# Design review: an antibody Fv against a stage 0 sporulation protein A homolog

The target is a stage 0 sporulation protein A homolog from Enterocloster bolteae, possibly a single domain of it. The site combines a helical surface with neighbouring strands and loops.

Target sequence: METRILIVSKDSYLRNQLYQILYTASYDCYLASTRLAASVICKMFTPDVIMIDIILPFRDIAELLKMVPADCSCNVIAIKPNLFPQPLIDYDIKYNLSQPLDYSSTMNLFSTLPNQP

Starting Fv: VH: EVQLVESGPALVKPTQTLTLTCSFSGFSLSAGIFAASWIRQPPGKALEWLALILTIGEFVYITYSSSLKTRLTISKDTSKSQVVLTMTNMDPVDTATYYCARVGEFGDYFGREFGLWGRGTLVTVSS VL: QPVLTQPPSASGTPGQRVTISCSGSSSNIRIYEVSWYQQVPGTAPKLLIYGNSNRPSGVPDRFSGSKSATSASLAISGLQSEDEADYYCAARPASNPHDAVFGGGTKLTVL

Folding the sequences together gives this model.
Amino acid sequence: METRILIVSKDSYLRNQLYQILYTASYDCYLASTRLAASVICKMFTPDVIMIDIILPFRDIAELLKMVPADCSCNVIAIKPNLFPQPLIDYDIKYNLSQPLDYSSTMNLFSTLPNQP
Amino acid sequence: EVQLVESGPALVKPTQTLTLTCSFSGFSLSAGIFAASWIRQPPGKALEWLALILTIGEFVYITYSSSLKTRLTISKDTSKSQVVLTMTNMDPVDTATYYCARVGEFGDYFGREFGLWGRGTLVTVSS
Amino acid sequence: QPVLTQPPSASGTPGQRVTISCSGSSSNIRIYEVSWYQQVPGTAPKLLIYGNSNRPSGVPDRFSGSKSATSASLAISGLQSEDEADYYCAARPASNPHDAVFGGGTKLTVL
């Protein structure tokens, strides 16, 4: 039962924090700091869940979302900053997780995703 | 030009650990990305994928054949431009030619195809 | 039983068109991209087709690949004696998307 999670963020602290939470929950985690690296991981490892830091430029987020196959059950999660002055809603991203992150809120979100192991 | 050369023992006894090295030379990086794989082929039989290592800048990602993962370890020695495969508890059924291969990168396409292969090295497992 | 099934052999005469099938399932070929490899006896495999239908530089355009539903096909037009080799398809299974699975191989004889 190795659910594959890709975390896309330029923030190394956020990536490491999510990695620790998800590793504790026995997920396989992949880290990317750029759109290109994330694209390569998608092609080579086919993540079940993609977590995208929405501070990334919208064009980069849009390009990543094109990588998700239409017939794939891959879930996309937006990671929102603590102080988000206005909602930046991307119509292609149904799930979100707000900072600051903790184990229980993260696991609660994952329990709501379709096609859970 | 990218070149791959496998090296390791030609003969291994049952139960021993096999260590194979793939030496790389002359490659170009697209965005600092490198991927390599090991594939084996028993005499007269089909190809069997063993392991993949992907490096992206400082990050390293590894995956193994699900049927063999408890016996396999793949690593990269960046200082020597080498990828190393270790396979434990060798058995006569593991007799095969072992290939290393470079993975992915055709222009803007990045996939898991094996675009460049070494010549292979025959490993015989016998008492 | 191999996950990807190829005919064990195929044959043709110079100038003919030959196709080699690769039968999979809804859990591999339907979902994932197919690649094809040529292996001349005694040599390492060589990539012929990636991403279902793309040719790497240096592969003649008489080699073509296609995919339909749960099957993939390699076609060789204008068959030449140098095309005599073993041909393998490869794809990923849905149960283990990290894996690469090869077909059993097809030995092509040029008569």
């Amino acid at each position: 039962m190795e659910t594959r999670i890709l975390i896309v963020s330029k923030d190394s602290y956020l990536r490491n924090q999510l990695y620790q939470i998800l590793y504790t929950a026995s997920y396989d985690c992949y880290l990317a700091s750029t759109r290109l690296a994330a694209s390569v991981i998608c092609k080579m490892f086919t993540p079940d869940v993609i977590m995208i830091d929405i501070i990334l430029p919208f064009r980069d987020i849009a390009e990543l979302l094109k990588m998700v196959p239409a017939d794939c059950s891959c879930n996309v999660i937006a990671i929102k900053p603590n102080l988000f002055p206005q909602p930046l809603i991307d119509y292609d991203i149904k799930y979100n997780l707000s900072q600051p992150l903790d184990y229980s809120s993260t696991m609660n979100l994952f329990s709501t995703l379709p096609n859970q192991p | 030009e990218v070149q791959l050369v496998e090296s390791g023992p030609a003969l291994v006894k049952p139960t021993q650990t096999l260590t194979l090295t793939c030496s790389f030379s002359g490659f170009s990086l697209s965005a600092g990305i490198f991927a390599a794989s090991w594939i084996r082929q028993p005499p007269g039989k089909a190809l069997e994928w063993l392991a993949l290592i992907l490096t992206i800048g400082e990050f390293v990602y590894i995956t193994y054949s699900s049927s063999l993962k408890t016996r396999l370890t793949i690593s990269k020695d960046t200082s020597k431009s080498q990828v190393v495969l270790t396979m434990t508890n060798m058995d006569p059924v593991d007799t095969a030619t072992y290939y290393c291969a470079r993975v992915g990168e055709f222009g803007d396409y990045f996939g898991r195809e094996f675009g460049l292969w070494g010549r292979g090295t025959l490993v015989t497992v016998s008492s | 039983q191999p996950v990807l099934t190829q005919p064990p052999s195929a044959s043709g005469t110079p100038g003919q068109r030959v196709t080699i099938s690769c039968s999979g399932s809804s859990s591999n070929i339907r979902i994932y991209e197919v690649s094809w490899y040529q292996q001349v006896p005694g040599t390492a495999p060589k990539l012929l087709i990636y991403g279902n239908s793309n040719r790497p530089s240096g592969v003649p355009d008489r080699f073509s690949g296609s995919k339909s539903a749960t099957s993939a096909s390699l076609a060789i037009s204008g068959l030449q004696s140098e095309d005599e080799a073993d041909y393998y398809c490869a794809a990923r299974p849905a149960s283990n998307p990290h894996d690469a699975v090869f077909g059993g191989g097809t030995k092509l004889t040029v008569l």

The helical part of the site comprises L36, A37, V40, I41, K43, M44 and F45. Strands contribute R4 and C29 through A32, while the loop residues include M1, S33, T34, T46, D48, P69 and D71.

Binder residues are marked HC (heavy chain) or LC (light chain), and unmarked residues belong to the target. Numbering is sequential along each chain. All structures and binding effects are computed, not measured, and may be mistaken. A script makes each variant from the parent sequence, meaning the best design so far.

## HC G57->E

HC G57->E is predicted to stabilize the complex greatly. The glycine, in CDR-H2, has no lasting contact with the target. Glutamate rests against A32, S33 and A37 and hydrogen-bonds to both the backbone and the side chains of S33 and T34. A carboxylate suits the amides and hydroxyls of a loop leading into a helix, which probably explains the gain.

Nearby, HC I56 shifts from I41 to V40 and HC E58 forms a salt bridge with R15. LC Y32 also reaches T46. This variant becomes the parent sequence.

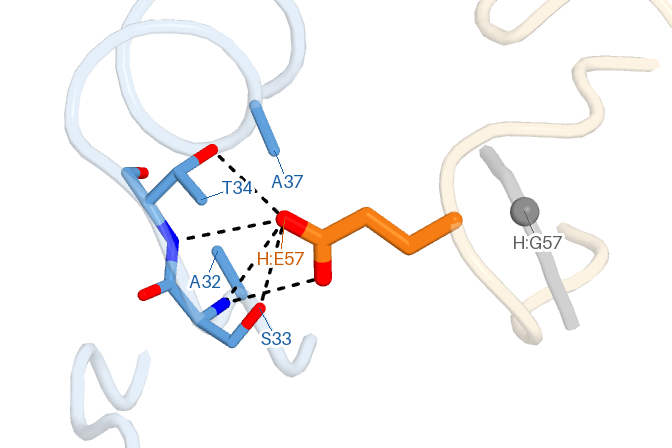
HC G57->E beside A32, S33, T34 and A37, with the old residue gray, the new one orange and the target's residues blue. Throughout, dashed lines are the polar contacts of just the one model drawn; the description keeps to bonds found in a majority of the models.

## HC L52->I / HC I56->L / HC E57->A / HC F59->V

The predicted effect of these four CDR-H2 changes on binding is strongly negative. The variant has no reliable pose, so only the old contacts can be read. Alanine cannot make the side-chain hydrogen bonds of HC E57, a plausible cause. The other changes reshape residues that cover F45 (HC L52), A37 and V40 (HC I56), and L31 (HC F59), and may add to the loss.

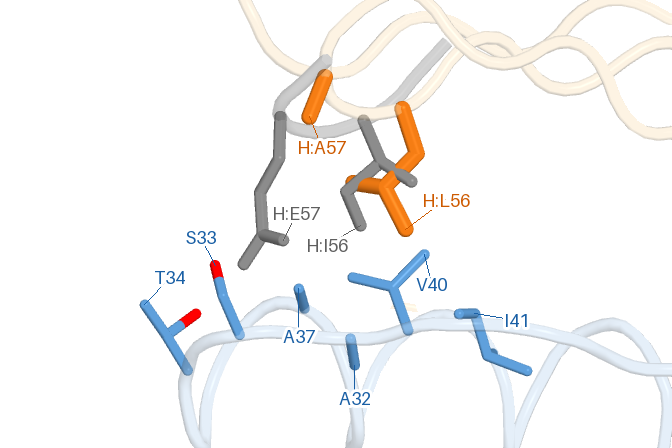
HC E57->A and HC I56->L with A32, S33, T34, A37, V40 and I41.

## HC L52->I / LC R92->Y / LC P97->Y / LC H98->L

This variant, altered at HC 52 and across CDR-L3, is one to drop, as it is expected to bind worse. LC Y92 loses the arginine's hydrogen bonds to the K43 and M44 backbone, and HC I52 leaves F45. The bond from HC R112 to M44 also goes.

LC Y97 keeps R4 and adds F45 and T46, while LC L98 trades M1, R4 and a hydrogen bond to Y30 for packing against M44 and F45. The added nonpolar contact apparently fails to repay these losses.

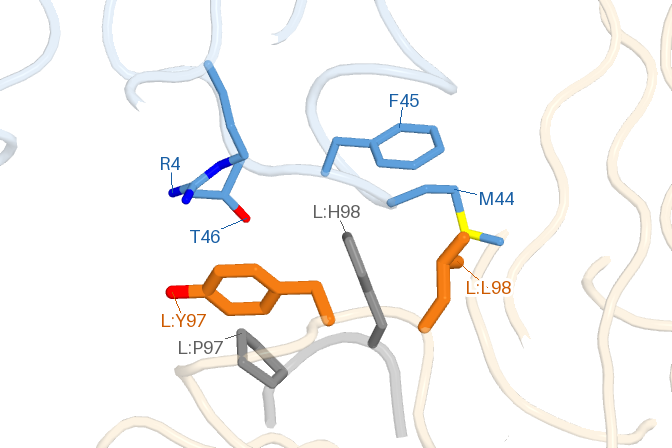
LC P97->Y and LC H98->L near R4, M44, F45 and T46, with the old binder overlaid on the new pose.

## HC L52->F / HC Y109->A / HC F110->S / HC G111->T

Under these changes to HC 52 and CDR-H3, modelled binding is worse. HC F52 keeps F45 and adds M44, but HC L54 loses M44. HC S110 lies against K43 instead of V40, which is now met by the small HC A109. HC T111 only grazes M44, as the glycine does.

The salt bridge from LC E33 to K43 disappears too. That loss and thinner cover over the nonpolar helix face may both contribute.

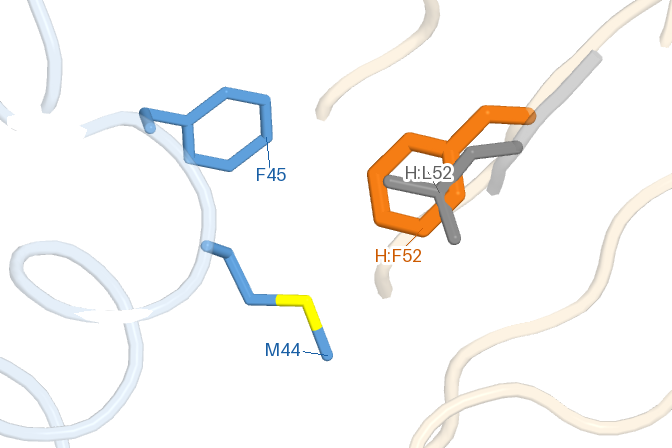
HC L52->F beside M44 and F45.

## HC F110->M / LC R92->K / LC H98->R

Once HC M110, LC K92 and LC R98 are in place, the predicted interaction is strengthened. The flexible methionine reaches both V40 and M44, whereas phenylalanine meets only V40. LC K92 keeps the hydrogen bond to the K43 backbone and exchanges the one to M44 for one to T46. LC R98 stays against R4, gives up M1 and Y30, and forms a salt bridge with D28.

Broader helix coverage and the new charge pair are both reasonable explanations, though neither is isolated. All three changes enter the parent sequence.

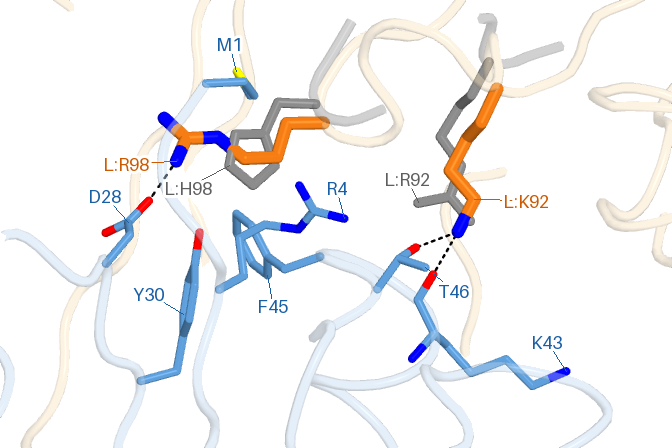
LC H98->R and LC R92->K among M1, R4, D28, Y30, K43 and T46.

## HC L52->I / HC I56->V / HC R112->L / LC K92->L

These four aliphatic replacements are computed to destabilize the complex. In the parent sequence, HC R112 hydrogen-bonds to the M44 backbone, and LC K92 to the K43 backbone and T46. Leucine side chains cannot do this: HC L112 merely brushes K43, and LC L92 sits against M44 and T46. Carbonyls at the helix end are probably left without partners.

Meanwhile, HC 52 moves from F45 to M44 and HC 56 from V40 to I41, so altered packing may also matter.

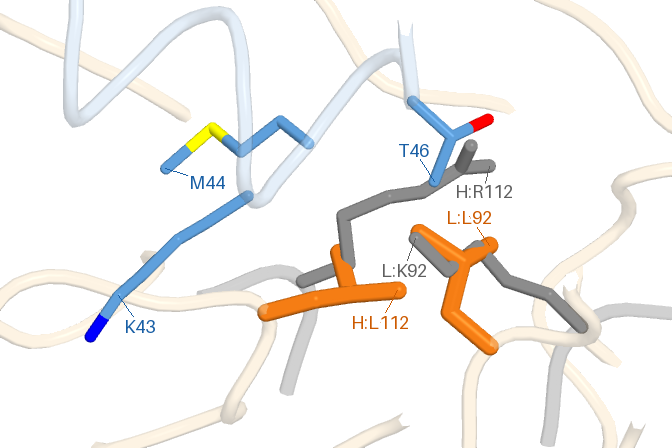
LC K92->L and HC R112->L near K43, M44 and T46.

## HC R112->N

The effect of HC R112->N on predicted binding is negative. Arginine lies along M44 and hydrogen-bonds to its backbone, while asparagine holds no consistent contact. LC K92 also loses its bond to T46. With these neighbours, the shorter side chain seems unable to reach the helix end, and the parent sequence keeps arginine.

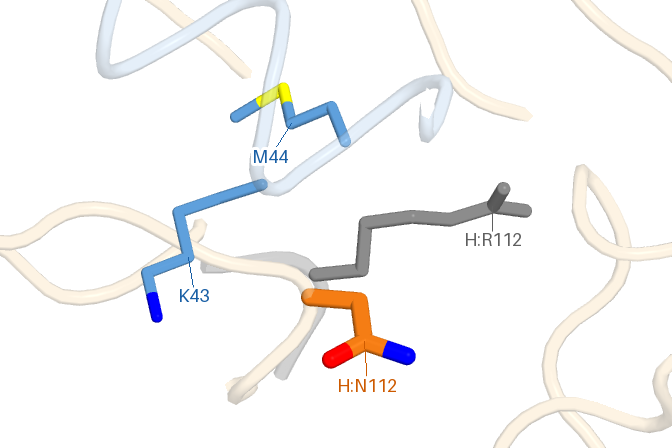
HC R112->N beside K43 and M44.

## HC E57->S / HC E58->D / HC R112->I / LC K92->E

The variant replacing these four charged residues is dropped, with far worse binding expected. No dependable pose emerges. The changes shorten the side chains that reach S33 and T34 (HC E57) and R15 (HC E58), and remove the donors to the K43 and M44 backbone. LC E92 could also bring negative charge toward carbonyl oxygens. Disturbing both ends of the helix together is a likely cause.

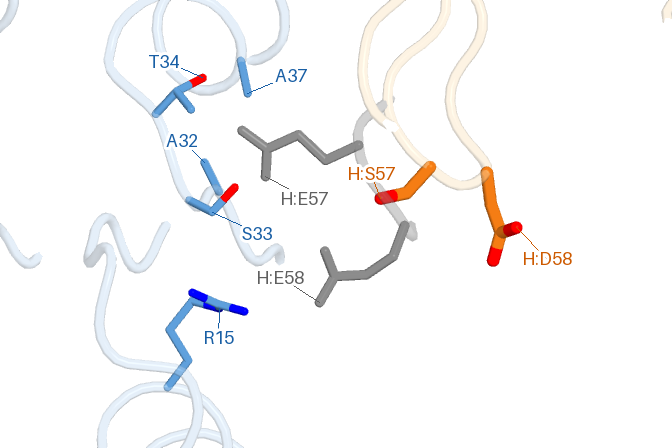
HC E57->S and HC E58->D with R15, A32, S33, T34 and A37.

## HC L52->F / HC I56->F / HC Y61->F / LC Y32->F

With phenylalanine at all four positions, computed binding is much worse, and the Fv cannot be placed with confidence. Rings at HC 52 and HC 56 may crowd the places where aliphatic side chains meet F45, A37 and V40. HC Y61, which contacts Y30 and F45, loses the hydroxyl available to bond with the L31 backbone. LC Y32 loses its hydroxyl beside T46. The individual costs cannot be separated.

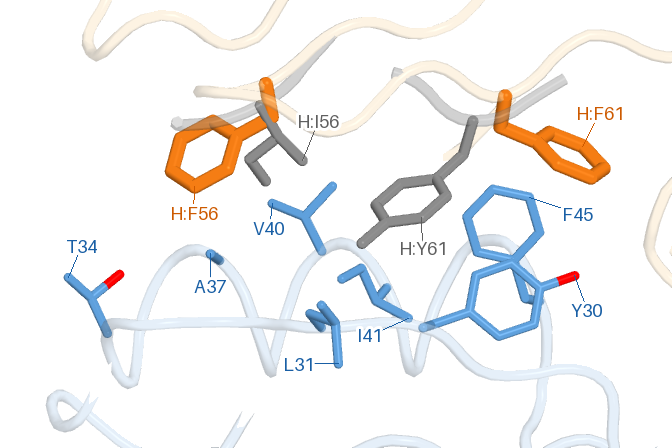
HC Y61->F and HC I56->F with Y30, L31, A37, V40, I41 and F45.

## HC V60->T / HC R112->N / LC I31->Y

Once HC T60, HC N112 and LC Y31 are introduced, the modelled interaction is severely undermined. HC N112 touches M44 but lacks the arginine's backbone bond, and HC A35 loses M44. HC 60 stays off the target as either residue.

There are gains as well: LC Y31 newly meets D71 and bonds to its backbone, and LC K92 bonds to the M44 backbone. The contacts do not account for so large a decline.

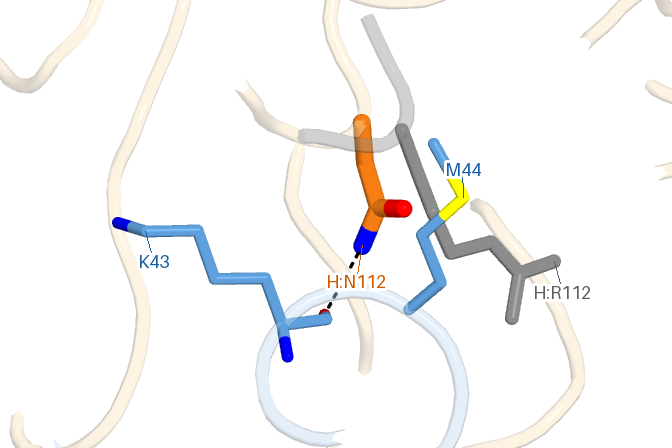
HC R112->N with K43 and M44.

## HC L52->W / HC L54->M / HC Y61->V

The binder bearing HC W52, HC M54 and HC V61 is predicted to fall far short of the parent sequence, and its pose is unresolved. All three original residues touch F45. HC L54 also spans V40 and M44, and HC Y61 lies against Y30 and bonds to the L31 backbone. Tryptophan adds bulk while valine removes both ring and hydroxyl, which probably spoils the fit around F45.

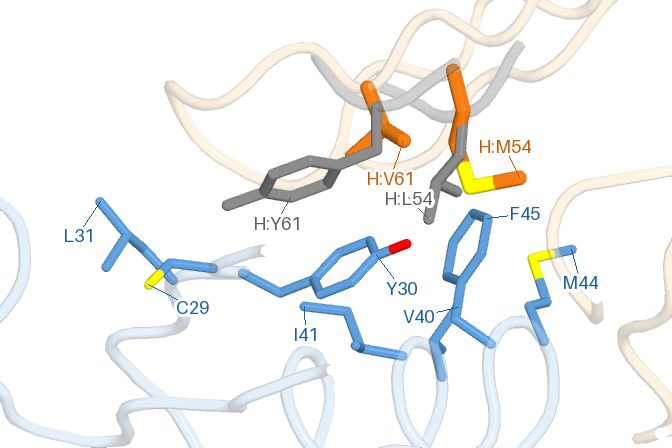
HC Y61->V and HC L54->M with Y30, L31, V40, M44 and F45.

## HC F59->N / HC R112->N / LC Y32->M / LC P93->D

Together, HC N59, HC N112, LC M32 and LC D93 are predicted to stabilize the complex. LC M32 keeps T46 and extends to K43, and LC D93 comes into faint contact with T46. Elsewhere, HC L52 gains M44, HC I56 gains I41 and LC I31 reaches P69.

Against that, HC N59 only skims L31, and HC N112 touches M44 without a hydrogen bond. The backbone bonds from HC E57 to T34 and LC K92 to K43 go, as does the salt bridge from HC E58 to R15. Wider packing may outweigh these losses. Since HC R112->N is unfavorable alone, the gain presumably depends on its companions. All four pass into the parent sequence.

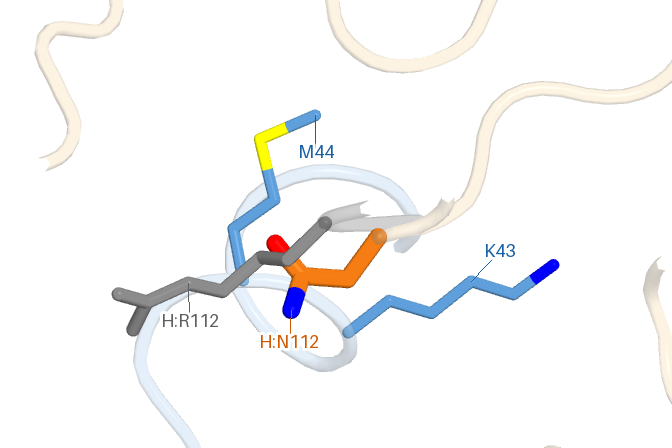
HC R112->N next to K43 and M44.

## HC I33->G / HC G104->F / LC A100->L

The computed effect of introducing HC G33, HC F104 and LC L100 is positive. None of these positions steadily touches the target before or after. However, HC D108 now meets L36 and HC N112 bonds to the K43 backbone, while HC L52 leaves F45. Repacking within the Fv may reposition CDR-H3, but the contacts do not establish this. The variant becomes the parent sequence.

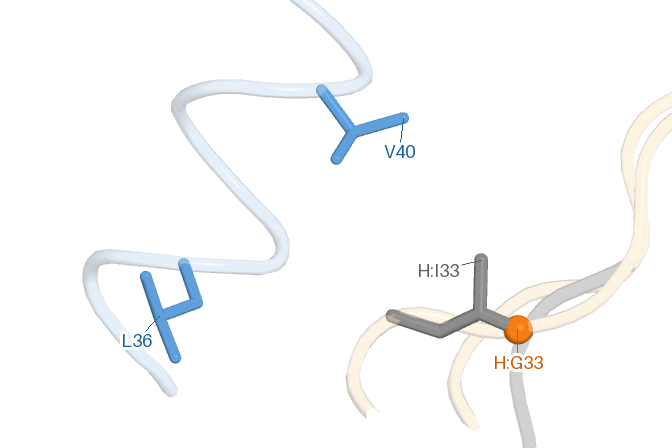
HC I33->G with L36 and V40.

## HC E57->G / HC N112->Y / LC N96->S

The variant with HC G57, HC Y112 and LC S96 is set aside, as it is predicted to bind far worse. Glycine gives up every glutamate contact with A32, S33, T34 and A37. HC Y112 loses the K43 backbone bond and the M44 packing, and LC S96 loses a marginal contact with M1. Given the large effect of HC G57->E alone, its reversal is probably a major cause.

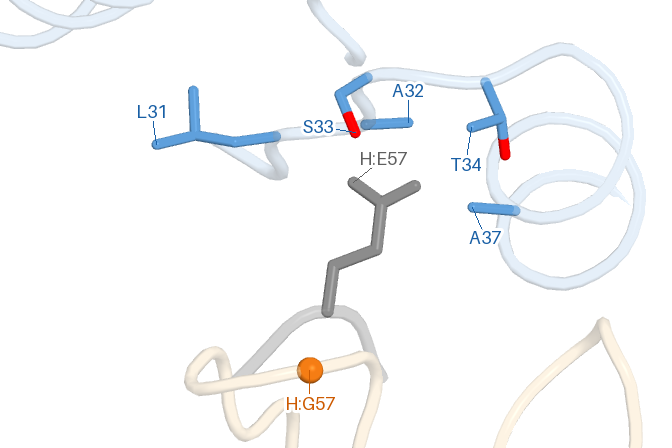
HC E57->G beside L31, A32, S33, T34 and A37.

## HC I56->V / LC N96->S / LC R98->H

With HC V56, LC S96 and LC H98, expected binding is worse. The smaller valine keeps A37 and I41 but loses V40. In the current parent sequence, LC R98 pairs with D48 and bonds to the T46 backbone, despite lying near the like-charged R4. Histidine hydrogen-bonds to R4 but forfeits both of those interactions, so easing the repulsion may not cover the cost. LC 96 remains at the fringe of M1.

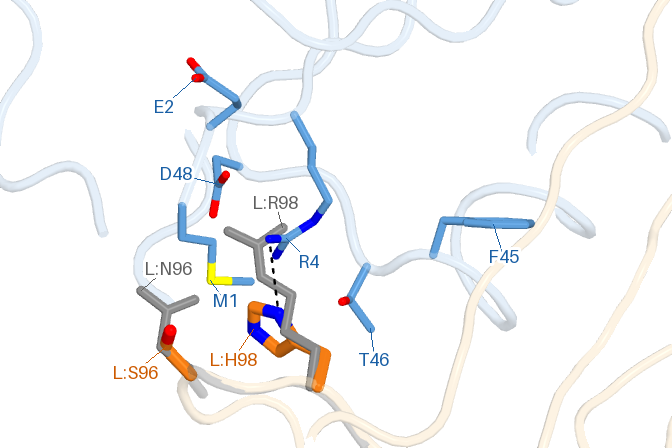
LC R98->H and LC N96->S among M1, R4, T46 and D48.

## HC L54->W / HC E57->N / LC R30->A / LC P97->Y

Once these CDR-H2 and light-chain changes are made, the predicted interaction is sharply weakened, with no trustworthy pose. Tryptophan may be too large for the place HC L54 fills among V40, M44 and F45. HC N57 offers S33 and T34 a shorter, neutral side chain, and LC A30 cannot keep the arginine's salt bridge with D71. LC P97 has only a glancing contact with M1 to lose.

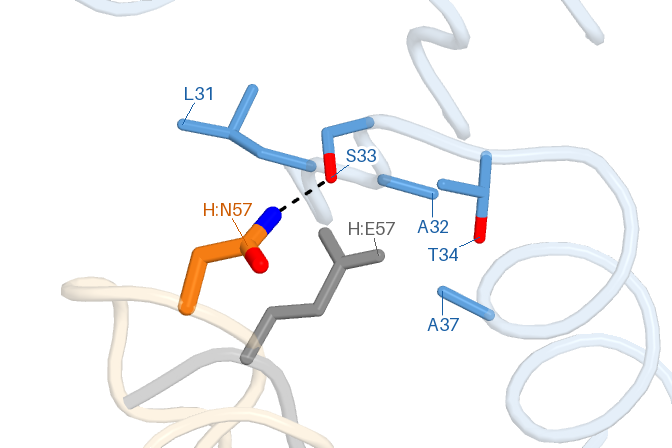
HC E57->N with L31, A32, S33, T34 and A37.

## HC I56->Q / HC Y61->L / LC R30->F

The binder bearing HC Q56, HC L61 and LC F30 is computed to perform far below the parent sequence, and its placement is uncertain. Glutamine brings a polar amide to the position facing A37, V40 and I41. Leucine cannot replace the bond from HC Y61 to the L31 backbone, and phenylalanine has no charge to pair with D71. Any of these could contribute.

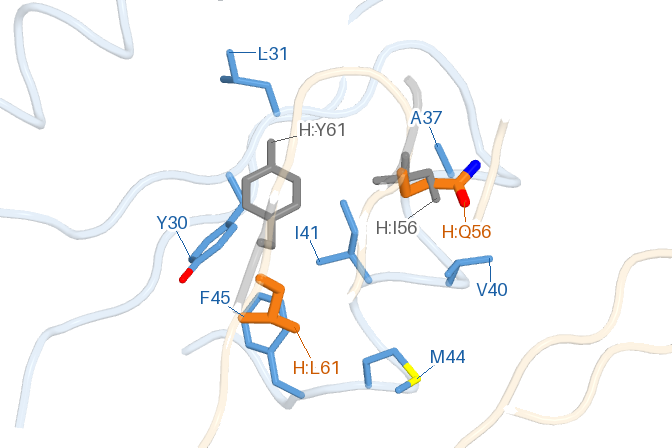
HC Y61->L and HC I56->Q with Y30, L31, A37, V40, I41 and F45.

## The resulting design

The best design is the HC I33->G / HC G104->F / LC A100->L variant, predicted to bind far better than the starting Fv. It inherits HC G57->E / HC F59->N / HC F110->M / HC R112->N and LC Y32->M / LC R92->K / LC P93->D / LC H98->R.

Final Fv: VH: EVQLVESGPALVKPTQTLTLTCSFSGFSLSAGGFAASWIRQPPGKALEWLALILTIEENVYITYSSSLKTRLTISKDTSKSQVVLTMTNMDPVDTATYYCARVFEFGDYMGNEFGLWGRGTLVTVSS VL: QPVLTQPPSASGTPGQRVTISCSGSSSNIRIMEVSWYQQVPGTAPKLLIYGNSNRPSGVPDRFSGSKSATSASLAISGLQSEDEADYYCAAKDASNPRDLVFGGGTKLTVL

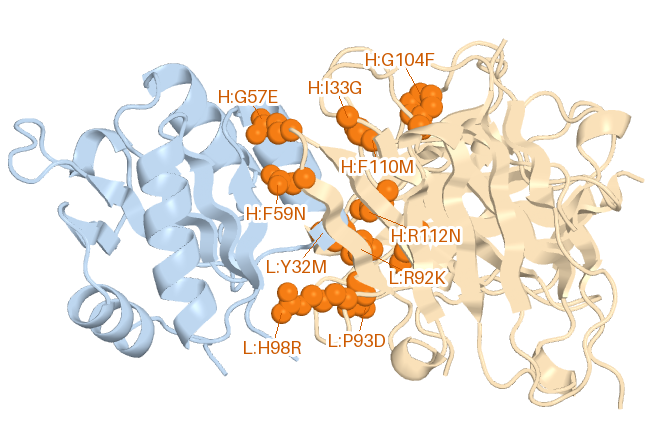
The final complex, with the target pale blue, the binder pale orange and side chains that differ from the start as orange spheres.

## What the target wants from a binder

The predictions most clearly favor glutamate at HC 57, accepting hydrogen bonds from S33 and T34. This is the only gain traced to a single change, so the other preferences are less certain.

Across A37, V40, I41, M44 and F45, they favor medium-sized nonpolar side chains: leucine at HC 52 and HC 54, isoleucine at HC 56 and methionine at HC 110. Alongside these, HC Y61 supplies a ring for Y30 and F45 and a hydrogen bond to the L31 backbone.

At the K43 and M44 backbone, they favor hydrogen-bond donors, with lysine at LC 92 and, depending on the surrounding residues, arginine or asparagine at HC 112. Around the rim, the favored design pairs LC E33 with K43, LC R30 with D71 and LC R98 with D48.

The predictions argue against shortening HC E57, placing aromatics at HC 52, HC 54 or HC 56, replacing HC Y61, or using aliphatic or acidic residues in place of the donors at the helix end. Even conservative changes at HC 52 and HC 56 appear only in variants with weaker predicted binding.